# Design review: a helical minibinder for an ABM domain-containing protein

The starting design is a 67-residue minibinder that lays its first and third helices against an ABM domain-containing protein from Pseudomonadota.

Starting design: SREENAALVKDFVDRMFDFIDRVRAGEMSEEEIKEELEELQKILERIAKTAGEKLAEFLLNILKGNL

Target: MKIIVEAKVDLDPARRAEALAGAQGWIEGAQAQPGCLGYFWTADPHNPARVHVFEEWESAGALASHLAGPQYRGMLAHVSAFGLTHAVSRKFAVAQEGPVYNSGGVASAAFE

Predicted starting complex, target first:
Amino acid sequence: MKIIVEAKVDLDPARRAEALAGAQGWIEGAQAQPGCLGYFWTADPHNPARVHVFEEWESAGALASHLAGPQYRGMLAHVSAFGLTHAVSRKFAVAQEGPVYNSGGVASAAFE
Amino acid sequence: SREENAALVKDFVDRMFDFIDRVRAGEMSEEEIKEELEELQKILERIAKTAGEKLAEFLLNILKGNL
């Protein structure tokens, strides 16, 4: 079952850009891990402290390996040096997945 | 200050992972483990007051989950 992770991280607004620039190796390392389908840390354009994190893992096992591994620990240690004041994450077990625009080109909340 | 708060959080994370690694390597006595846990908890209390209770709780849960 695919897992989606969403997180919100707050850093020192004056140092957020430096933190994200320095995080490139950790981000690329996570993206290269088996079962990683997406891994992104993105600055909020309107809240200068806020970073949005999105992760997509093909299975719970893939996520578990990431959480036990060096990329997870390395990123946490890295951002902790840049005024970390908030870190909240949650995960979703994906029961169903489909495109927002159906085969007829219509935006729809219905699956299938 | 913001600089002081950042240094406090960085110090906690560095000490926490060092502690976890030493425990897993069998390098600490029961007394040493107890003493270091007490020190880490004191730092978390300071983090709760300066950076916020939710961040301190997040860090505490990481510490607990790795022991």
């Amino acid at each position: 079952m695919k897992i989606i992770v969403e997180a919100k991280v707050d850093l020192d607004p004056a140092r957020r850009a430096e933190a994200l620039a320095g995080a490139q190796g950790w981000i690329e390392g996570a993206q290269a891990q088996p079962g990683c389908l997406g891994y992104f840390w993105t600055a909020d354009p309107h809240n200068p402290a806020r970073v949005h994190v999105f992760e997509e893992w093909e299975s719970a096992g893939a996520l578990a390996s990431h959480l036990a591994g060096p990329q997870y620990r390395g990123m946490l240690a890295h951002v902790s040096a840049f005024g970390l004041t908030h870190a909240v994450s949650r995960k979703f077990a994906v029961a169903q997945e489909g495109p927002v625009y159906n085969s007829g080109g219509v935006a729809s909340a219905a699956f299938e | 200050s913001r600089e002081e708060n950042a240094a406090l959080v960085k110090d906690f994370v560095d000490r926490m992972f060092d502690f976890i690694d030493r425990v897993r390597a069998g390098e600490m006595s029961e007394e040493e483990i107890k003493e270091e846990l007490e020190e880490l908890q004191k730092i978390l209390e300071r983090i709760a007051k300066t950076a916020g209770e939710k961040l301190a709780e997040f860090l505490l849960n990481i510490l607990k989950g790795n022991l």

The binder's helix 1 follows a target helix. Binder Val9, Lys10, Val13 and Phe17 together cover target Arg73, Leu76, Ala77, Ser80 and Ala81, along with Leu84 in the loop beyond. Salt bridges flank this strip, joining binder Arg2 to target Asp12 and binder Asp21 to target Arg73. From helix 3, Leu55 rests on target Leu84 and Thr85, and Phe58 on Ala87 in a target strand.

Structures and outcomes alike are computed predictions, and nothing here has been measured in a laboratory. Each step edits the best binder so far, called the template.

## Step 1: p.Asp14Tyr + p.Phe58Ser

Assessed against the target, the p.Asp14Tyr + p.Phe58Ser variant is predicted to bind more strongly than the starting design. Asp14 on helix 1 has no stable partner, whereas Tyr14 lies against target Ala77. On helix 3, Ser58 gives up the contact with target Ala87. The pose shifts, and binder Arg2 leaves target Asp12 for the like-charged Arg15. Covering a small alanine with a ring may outweigh the losses, but the edits are not tested separately. Both enter the template.

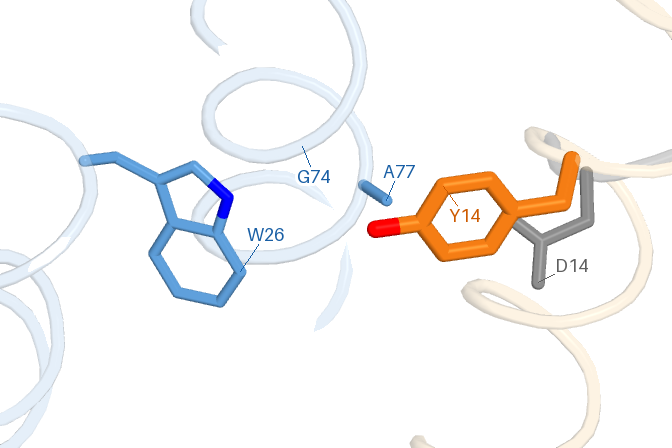
Close-up of p.Asp14Tyr with the old binder laid onto the new pose, showing the old side chain in gray, the new in orange, and target Trp26, Gly74 and Ala77 in blue. Here and below, any dashes link polar atoms that lie close in one sampled model; the text counts only contacts that most of the models share.

## Step 2: p.Ala6Tyr

The edit p.Ala6Tyr seems to diminish predicted affinity. Ala6 on helix 1 only grazes target Ala81, while tyrosine covers Ala81 and Phe82 and hydrogen-bonds to His78. Binder Val9 gains target Ala81, but binder Lys10 loses it, and binder Leu55 loses target Leu84. The rigid ring may make its contacts at its neighbours' expense. The template keeps Ala6.

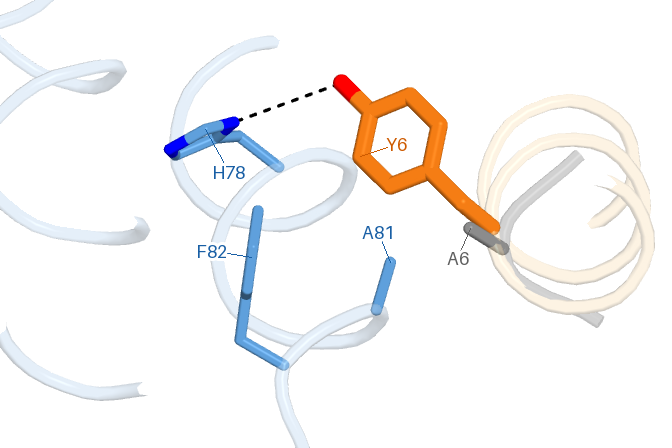
The p.Ala6Tyr edit beside target His78, Ala81 and Phe82.

## Step 3: p.Ala6Met + p.Leu55Ser

With p.Ala6Met + p.Leu55Ser, the design is modelled to bind more strongly than the template. Met6 reaches target Ala81 and Phe82 as tyrosine does, yet binder Lys10 keeps its contact, perhaps because methionine is slimmer and more flexible. On helix 3, Ser55 trades packing against target Ser80 and Leu84 for a hydrogen bond to the Leu84 backbone. Binder Ser58 also bonds to the backbone of target Thr85, and binder Arg2 pairs with target Glu18. Neither edit can claim the gain alone, and both carry forward.

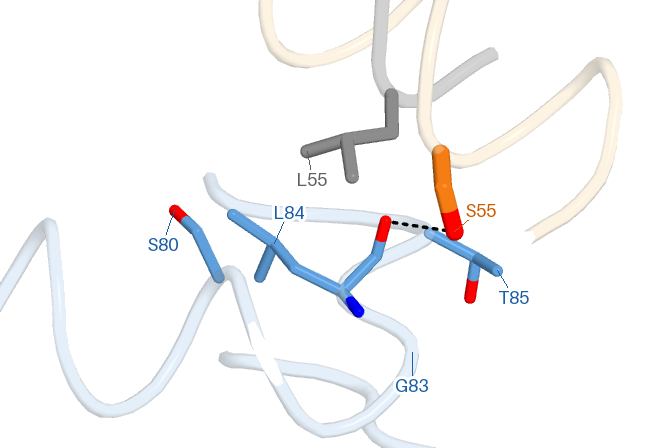
The p.Leu55Ser edit beside target Ser80, Gly83, Leu84 and Thr85.

## Step 4: p.Lys10Met + p.Phe17Lys + p.Lys54Met

The prediction for p.Lys10Met + p.Phe17Lys + p.Lys54Met: a far worse binder. In the template, Lys10 touches target Ala77 and Ala81, Phe17 covers target Arg73 and Leu76, and Lys54 on helix 3 meets target Thr85. The variant cannot be placed reliably, so its contacts are unknown. Lys17 is a plausible culprit, since it removes a ring from Leu76 and brings positive charge toward Arg73, but the other edits may contribute. None is kept.

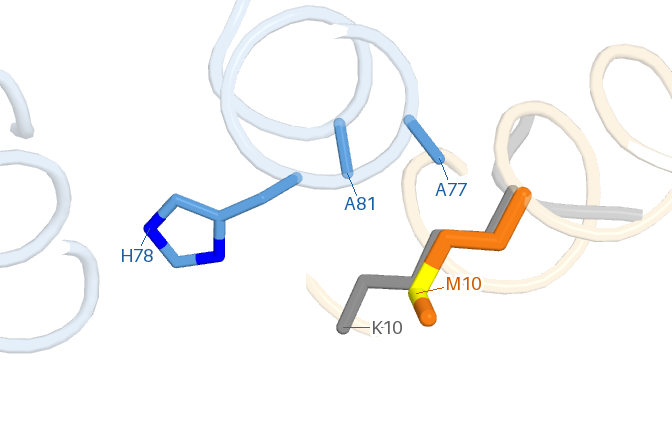
The p.Lys10Met edit near target Ala77, His78 and Ala81, with the variant laid onto the template's pose.

## Step 5: p.Ser58Phe

Here p.Ser58Phe raises predicted binding. Restoring the original phenylalanine on helix 3 exchanges a hydrogen bond to the backbone of target Thr85 for packing along Leu84, Thr85, His86 and Ala87. This stretch appears to reward a broad nonpolar face over a small polar group, which also suggests that step 1 succeeds despite its serine. Phe58 joins the template.

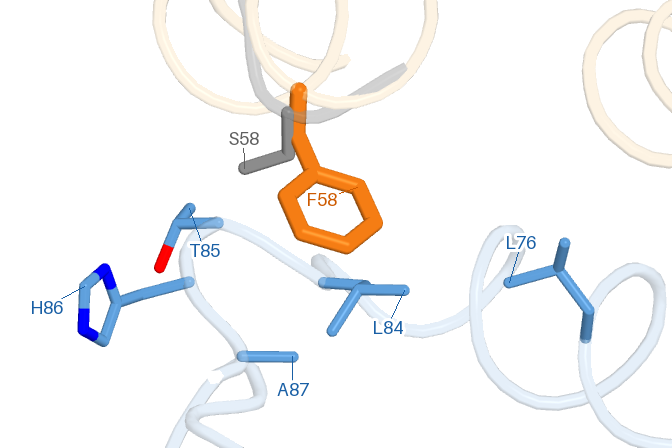
The p.Ser58Phe edit with target Leu76, Leu84, Thr85, His86 and Ala87.

## Step 6: p.Arg2Lys + p.Val9Ile + p.Val13Thr

The p.Arg2Lys + p.Val9Ile + p.Val13Thr mutant looks like a large setback in predicted binding. The contacts do not explain it: Lys2 remains near target Arg15, Ile9 on target Ser80 and Ala81, and Thr13 on target Leu76 and Ala77. Only the salt bridge to target Glu18 disappears. A hydroxyl beside Leu76 or crowding from isoleucine could be costly, but neither is isolated. The template stands.

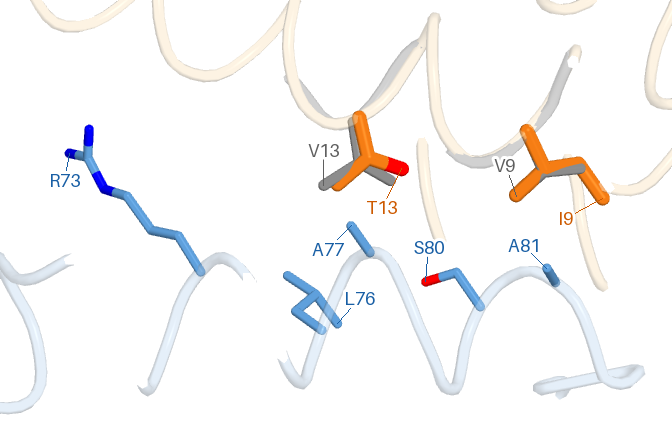
The p.Val13Thr and p.Val9Ile edits facing target Arg73, Leu76, Ala77, Ser80 and Ala81.

## Step 7: p.Lys10Leu + p.Lys54Phe

The p.Lys10Leu + p.Lys54Phe variant is expected to bind the target far less strongly than the template. Position 10 moves from target Ala81 to Ala77, and Phe54 spreads beyond target Thr85 onto Leu84 and His86. Meanwhile, binder Val13 loses target Leu76 and binder Tyr14 loses target Ala77. The added hydrophobic bulk may disturb the seating of helix 1. Both lysines stay.

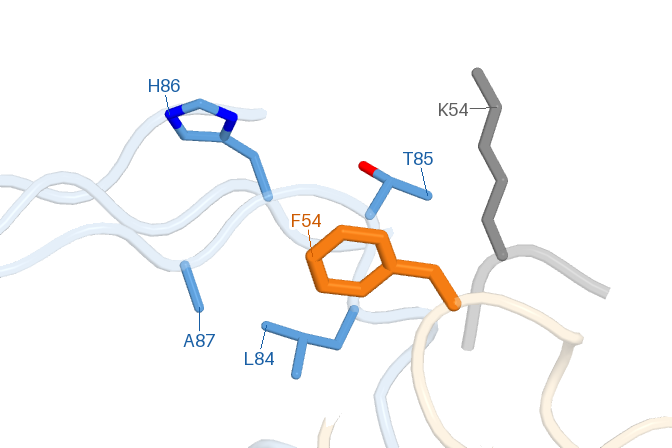
The p.Lys54Phe edit along target Leu84, Thr85, His86 and Ala87.

## Step 8: p.Arg2Gln + p.Glu30Pro

Together, p.Arg2Gln + p.Glu30Pro seem to leave computed affinity intact. Arg2, at the start of helix 1, pairs with target Glu18 but also lies near the positive Arg15. Neutral Gln2 merely brushes Arg15, so losing an attraction and a repulsion may roughly cancel. Position 30 on helix 2 makes no lasting target contact in either form. The template is unchanged.

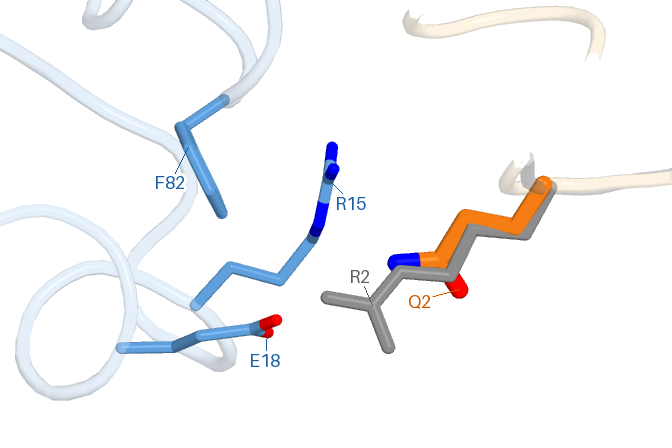
The p.Arg2Gln edit near target Arg15, Glu18 and Phe82.

## Step 9: p.Tyr14Arg + p.Phe17Arg + p.Leu59Arg

With p.Tyr14Arg + p.Phe17Arg + p.Leu59Arg, the design is predicted to bind far more weakly than the template. It loses the rings covering target Ala77, Arg73 and Leu76, plus a helix 3 leucine that skims target Ser80, and no trustworthy pose emerges. Three added positive charges probably suit this largely nonpolar patch and its arginine poorly. All three edits are dropped.

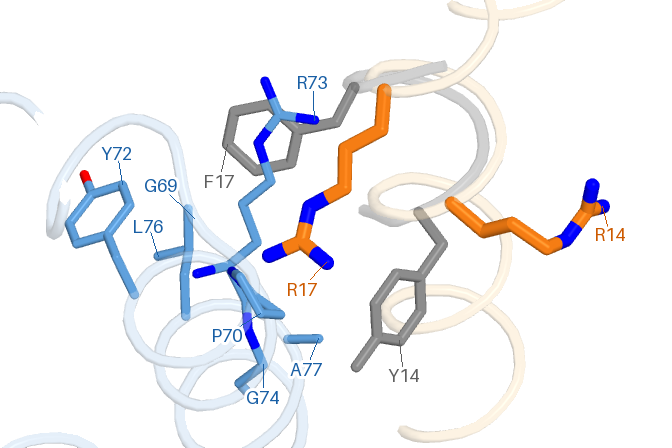
The p.Phe17Arg and p.Tyr14Arg edits laid onto the template's pose, with target residues including Arg73, Leu76 and Ala77.

## Step 10: p.Tyr14Asp + p.Phe17Asp

The computed result for p.Tyr14Asp + p.Phe17Asp: a much worse binder. The same two rings are removed, and again the binder's placement is uncertain. Although aspartate could in principle pair with target Arg73, neither charge seems to replace aromatic packing. The starting design docks with Asp14, which casts more suspicion on position 17. Both rings remain in the template.

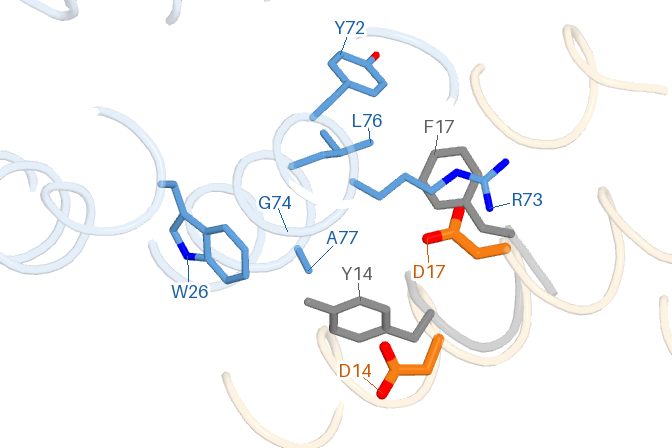
The p.Phe17Asp and p.Tyr14Asp edits laid onto the template's pose, with target residues including Trp26, Arg73, Leu76 and Ala77.

## Step 11: p.Arg2Gln + p.Glu30Pro + p.Ser55Leu

Here p.Arg2Gln + p.Glu30Pro + p.Ser55Leu raises modelled binding. Leu55 gives up serine's backbone hydrogen bond and again nestles against target Ser80 and Leu84, while binder Phe58 leaves target Thr85 and His86 and gains Leu76. Gln2 hydrogen-bonds to target Arg15, and Pro30 still has no stable partner.

Since the first two edits make little difference to the same template in step 8, the gain points to Leu55, probably through better nonpolar packing. That in turn suggests Met6 as the useful edit in step 3. All three edits carry forward.

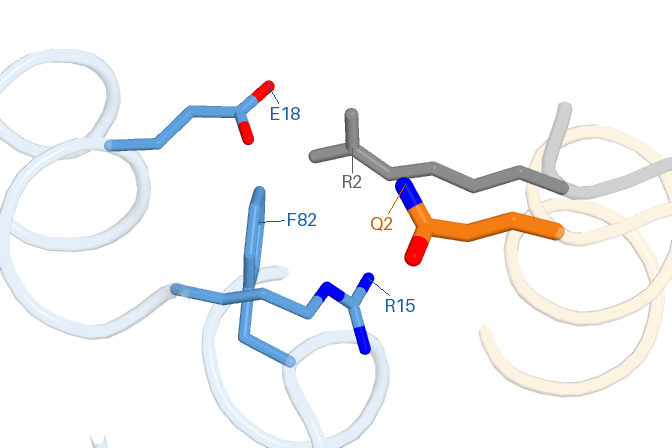
The p.Arg2Gln edit with target Arg15, Glu18 and Phe82.

## Step 12: p.Lys10Glu + p.Leu55Phe

In the prediction, the p.Lys10Glu + p.Leu55Phe mutant looks like a long stride backward. Phe55 leaves target Ser80 and lies along Leu84, Thr85 and His86, while Glu10 touches target Ser80 as well as Ala81. The whole pose moves, with binder Gln2 losing target Arg15 and binder Met6 losing target Ala81. The ring may not fit leucine's space, though the charge reversal could also matter. Neither edit is adopted.

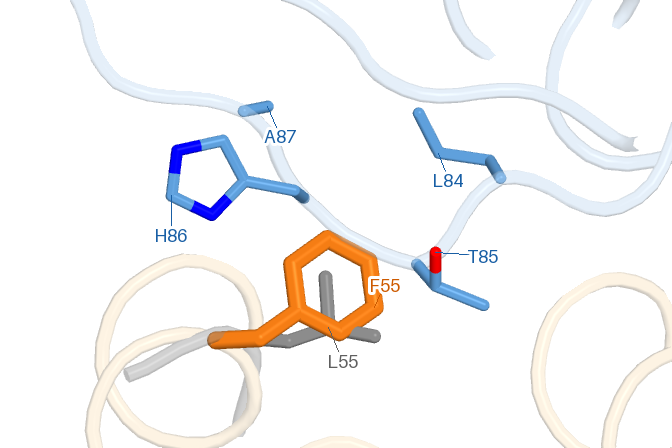
The p.Leu55Phe edit beside target Leu84, Thr85, His86 and Ala87, with the old binder laid onto the new pose.

## Step 13: p.Val13Asp

The p.Val13Asp variant is computed to bind far less strongly than the template. Val13 sits midway along helix 1 against target Leu76 and Ala77, and aspartate retains only Ala77. Binder Arg24 also comes close to the like-charged target Arg73. The likely cost is stripping water from a carboxylate on a nonpolar surface that offers it no partner. Val13 stays.

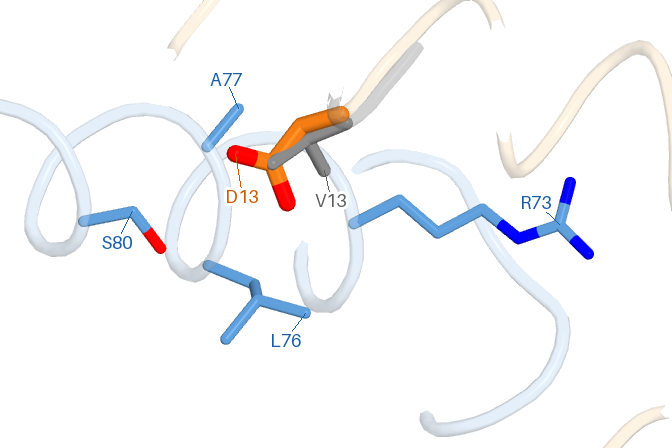
The p.Val13Asp edit among target Arg73, Leu76, Ala77 and Ser80.

## Step 14: p.Leu55Phe

Alone, p.Leu55Phe seems to diminish predicted affinity sharply. The ring touches target Ser80 and Leu84 just as leucine does, but binder Val9, Lys54 and Phe58 lose target Ala81, Thr85 and Leu76, respectively. Losses on both helices suggest that the larger side chain acts as a wedge, and this edit could by itself account for step 12. The template keeps Leu55.

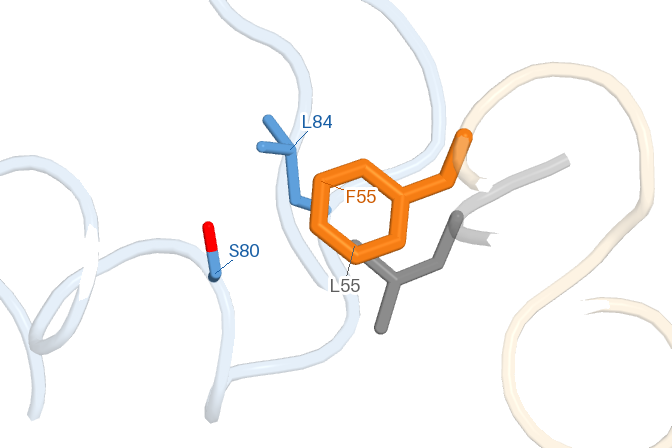
The p.Leu55Phe edit against target Ser80 and Leu84.

## Step 15: p.Gln2Val

With p.Gln2Val, the design is expected to bind about as strongly as the template. Valine cannot make glutamine's hydrogen bond to target Arg15 and hardly reaches that residue. The bond apparently adds little, as is common at an interface's edge, where water competes. Gln2 is retained.

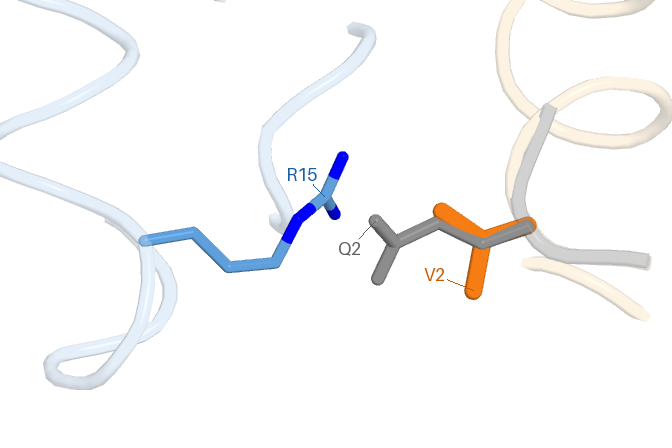
The p.Gln2Val edit next to target Arg15.

## Step 16: p.Leu55Tyr + p.Leu59Glu

The modelled outcome of p.Leu55Tyr + p.Leu59Glu: a far worse binder. Tyr55 abandons target Ser80 and Leu84 for Gly83 and Thr85. Glu59 hydrogen-bonds to target Ser80, which Leu59 only skims. The result fits the poor showing of phenylalanine at position 55, although a new charge at the interface may carry its own cost. Both edits are discarded.

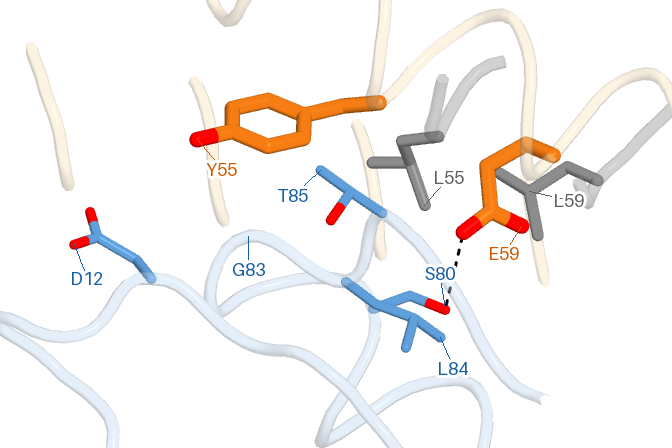
The p.Leu55Tyr and p.Leu59Glu edits with target Asp12, Ser80, Gly83, Leu84 and Thr85.

## Step 17: p.Ile62Val

Here p.Ile62Val keeps predicted binding roughly steady. Ile62 on helix 3 leans on target Leu76, and valine, one carbon smaller, makes only glancing contact. Binder Val13, Phe17 and Phe58 also surround Leu76, which may be why the trim is tolerated. The template keeps Ile62.

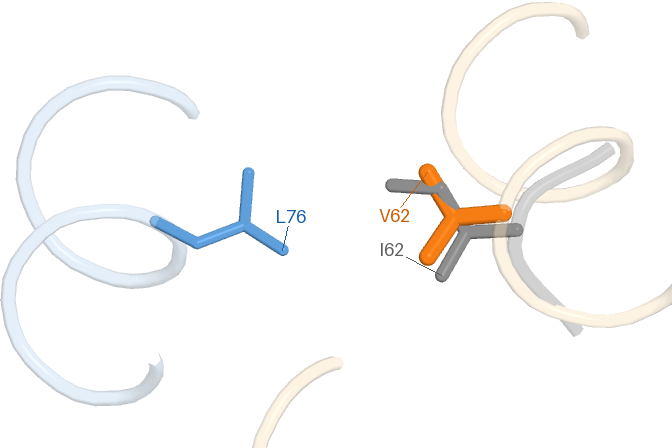
The p.Ile62Val edit beside target Leu76.

## Step 18: p.Lys10Glu + p.Lys54Ile

The p.Lys10Glu + p.Lys54Ile mutant looks like a setback in computed binding. Glu10 still meets target Ala81 and Ile54 still meets target Thr85, so the contacts offer no explanation. The altered charge, or isoleucine's weaker preference for a helix, might play a part. Neither edit is kept.

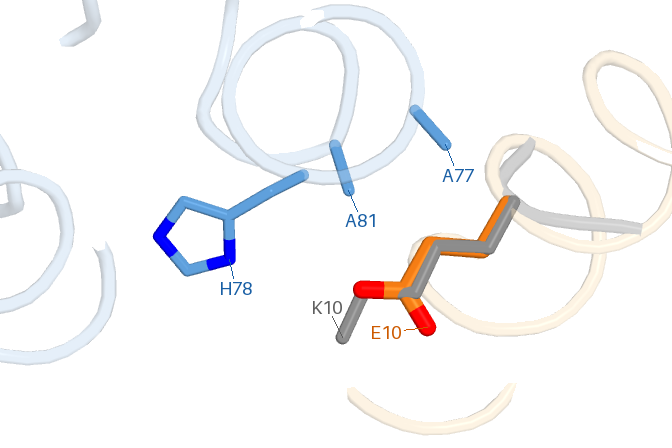
The p.Lys10Glu edit near target Ala77, His78 and Ala81.

## The resulting design: p.Arg2Gln + p.Ala6Met + p.Asp14Tyr + p.Glu30Pro

The best design overall is the template from step 11. It has a confidently modelled interface and is predicted to bind far better than the starting design. It differs at four positions, since Leu55 and Phe58 both return to their original identities.

Final design: SQEENMALVKDFVYRMFDFIDRVRAGEMSPEEIKEELEELQKILERIAKTAGEKLAEFLLNILKGNL

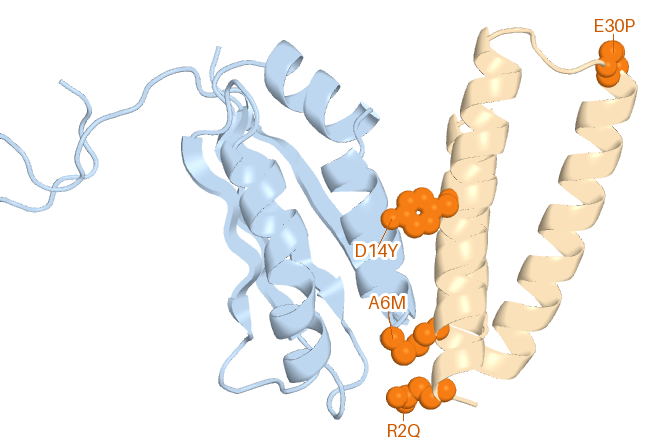
The whole final complex, with the target in pale blue, the binder in pale orange and the side chains that differ from the start as orange spheres.

## What this target wants from a binder

The predictions favor closely fitted nonpolar cover over the target's Arg73 to Ala87 stretch. On binder helix 1, that means flexible methionine rather than tyrosine at position 6, valines at 9 and 13, and aromatic rings at 14 and 17, with Asp21 pairing with target Arg73. Support for positions 9, 14 and 17 comes only from combined edits, and Asp21 is never varied. On helix 3, they favor leucine at 55 against target Ser80 and Leu84, and phenylalanine at 58 against target Leu76, Leu84 and Ala87.

Binder positions 2, 30 and 62 appear more forgiving. The predictions disfavor aspartate at 13, charges in place of the ring pair at 14 and 17, and aromatic bulk at 55. Every variant that replaces binder Lys10 or Lys54 also fares worse, though neither is edited alone. Throughout, a larger side chain or an extra hydrogen bond is no assurance of better predicted binding, especially when it disturbs the packing of its neighbours.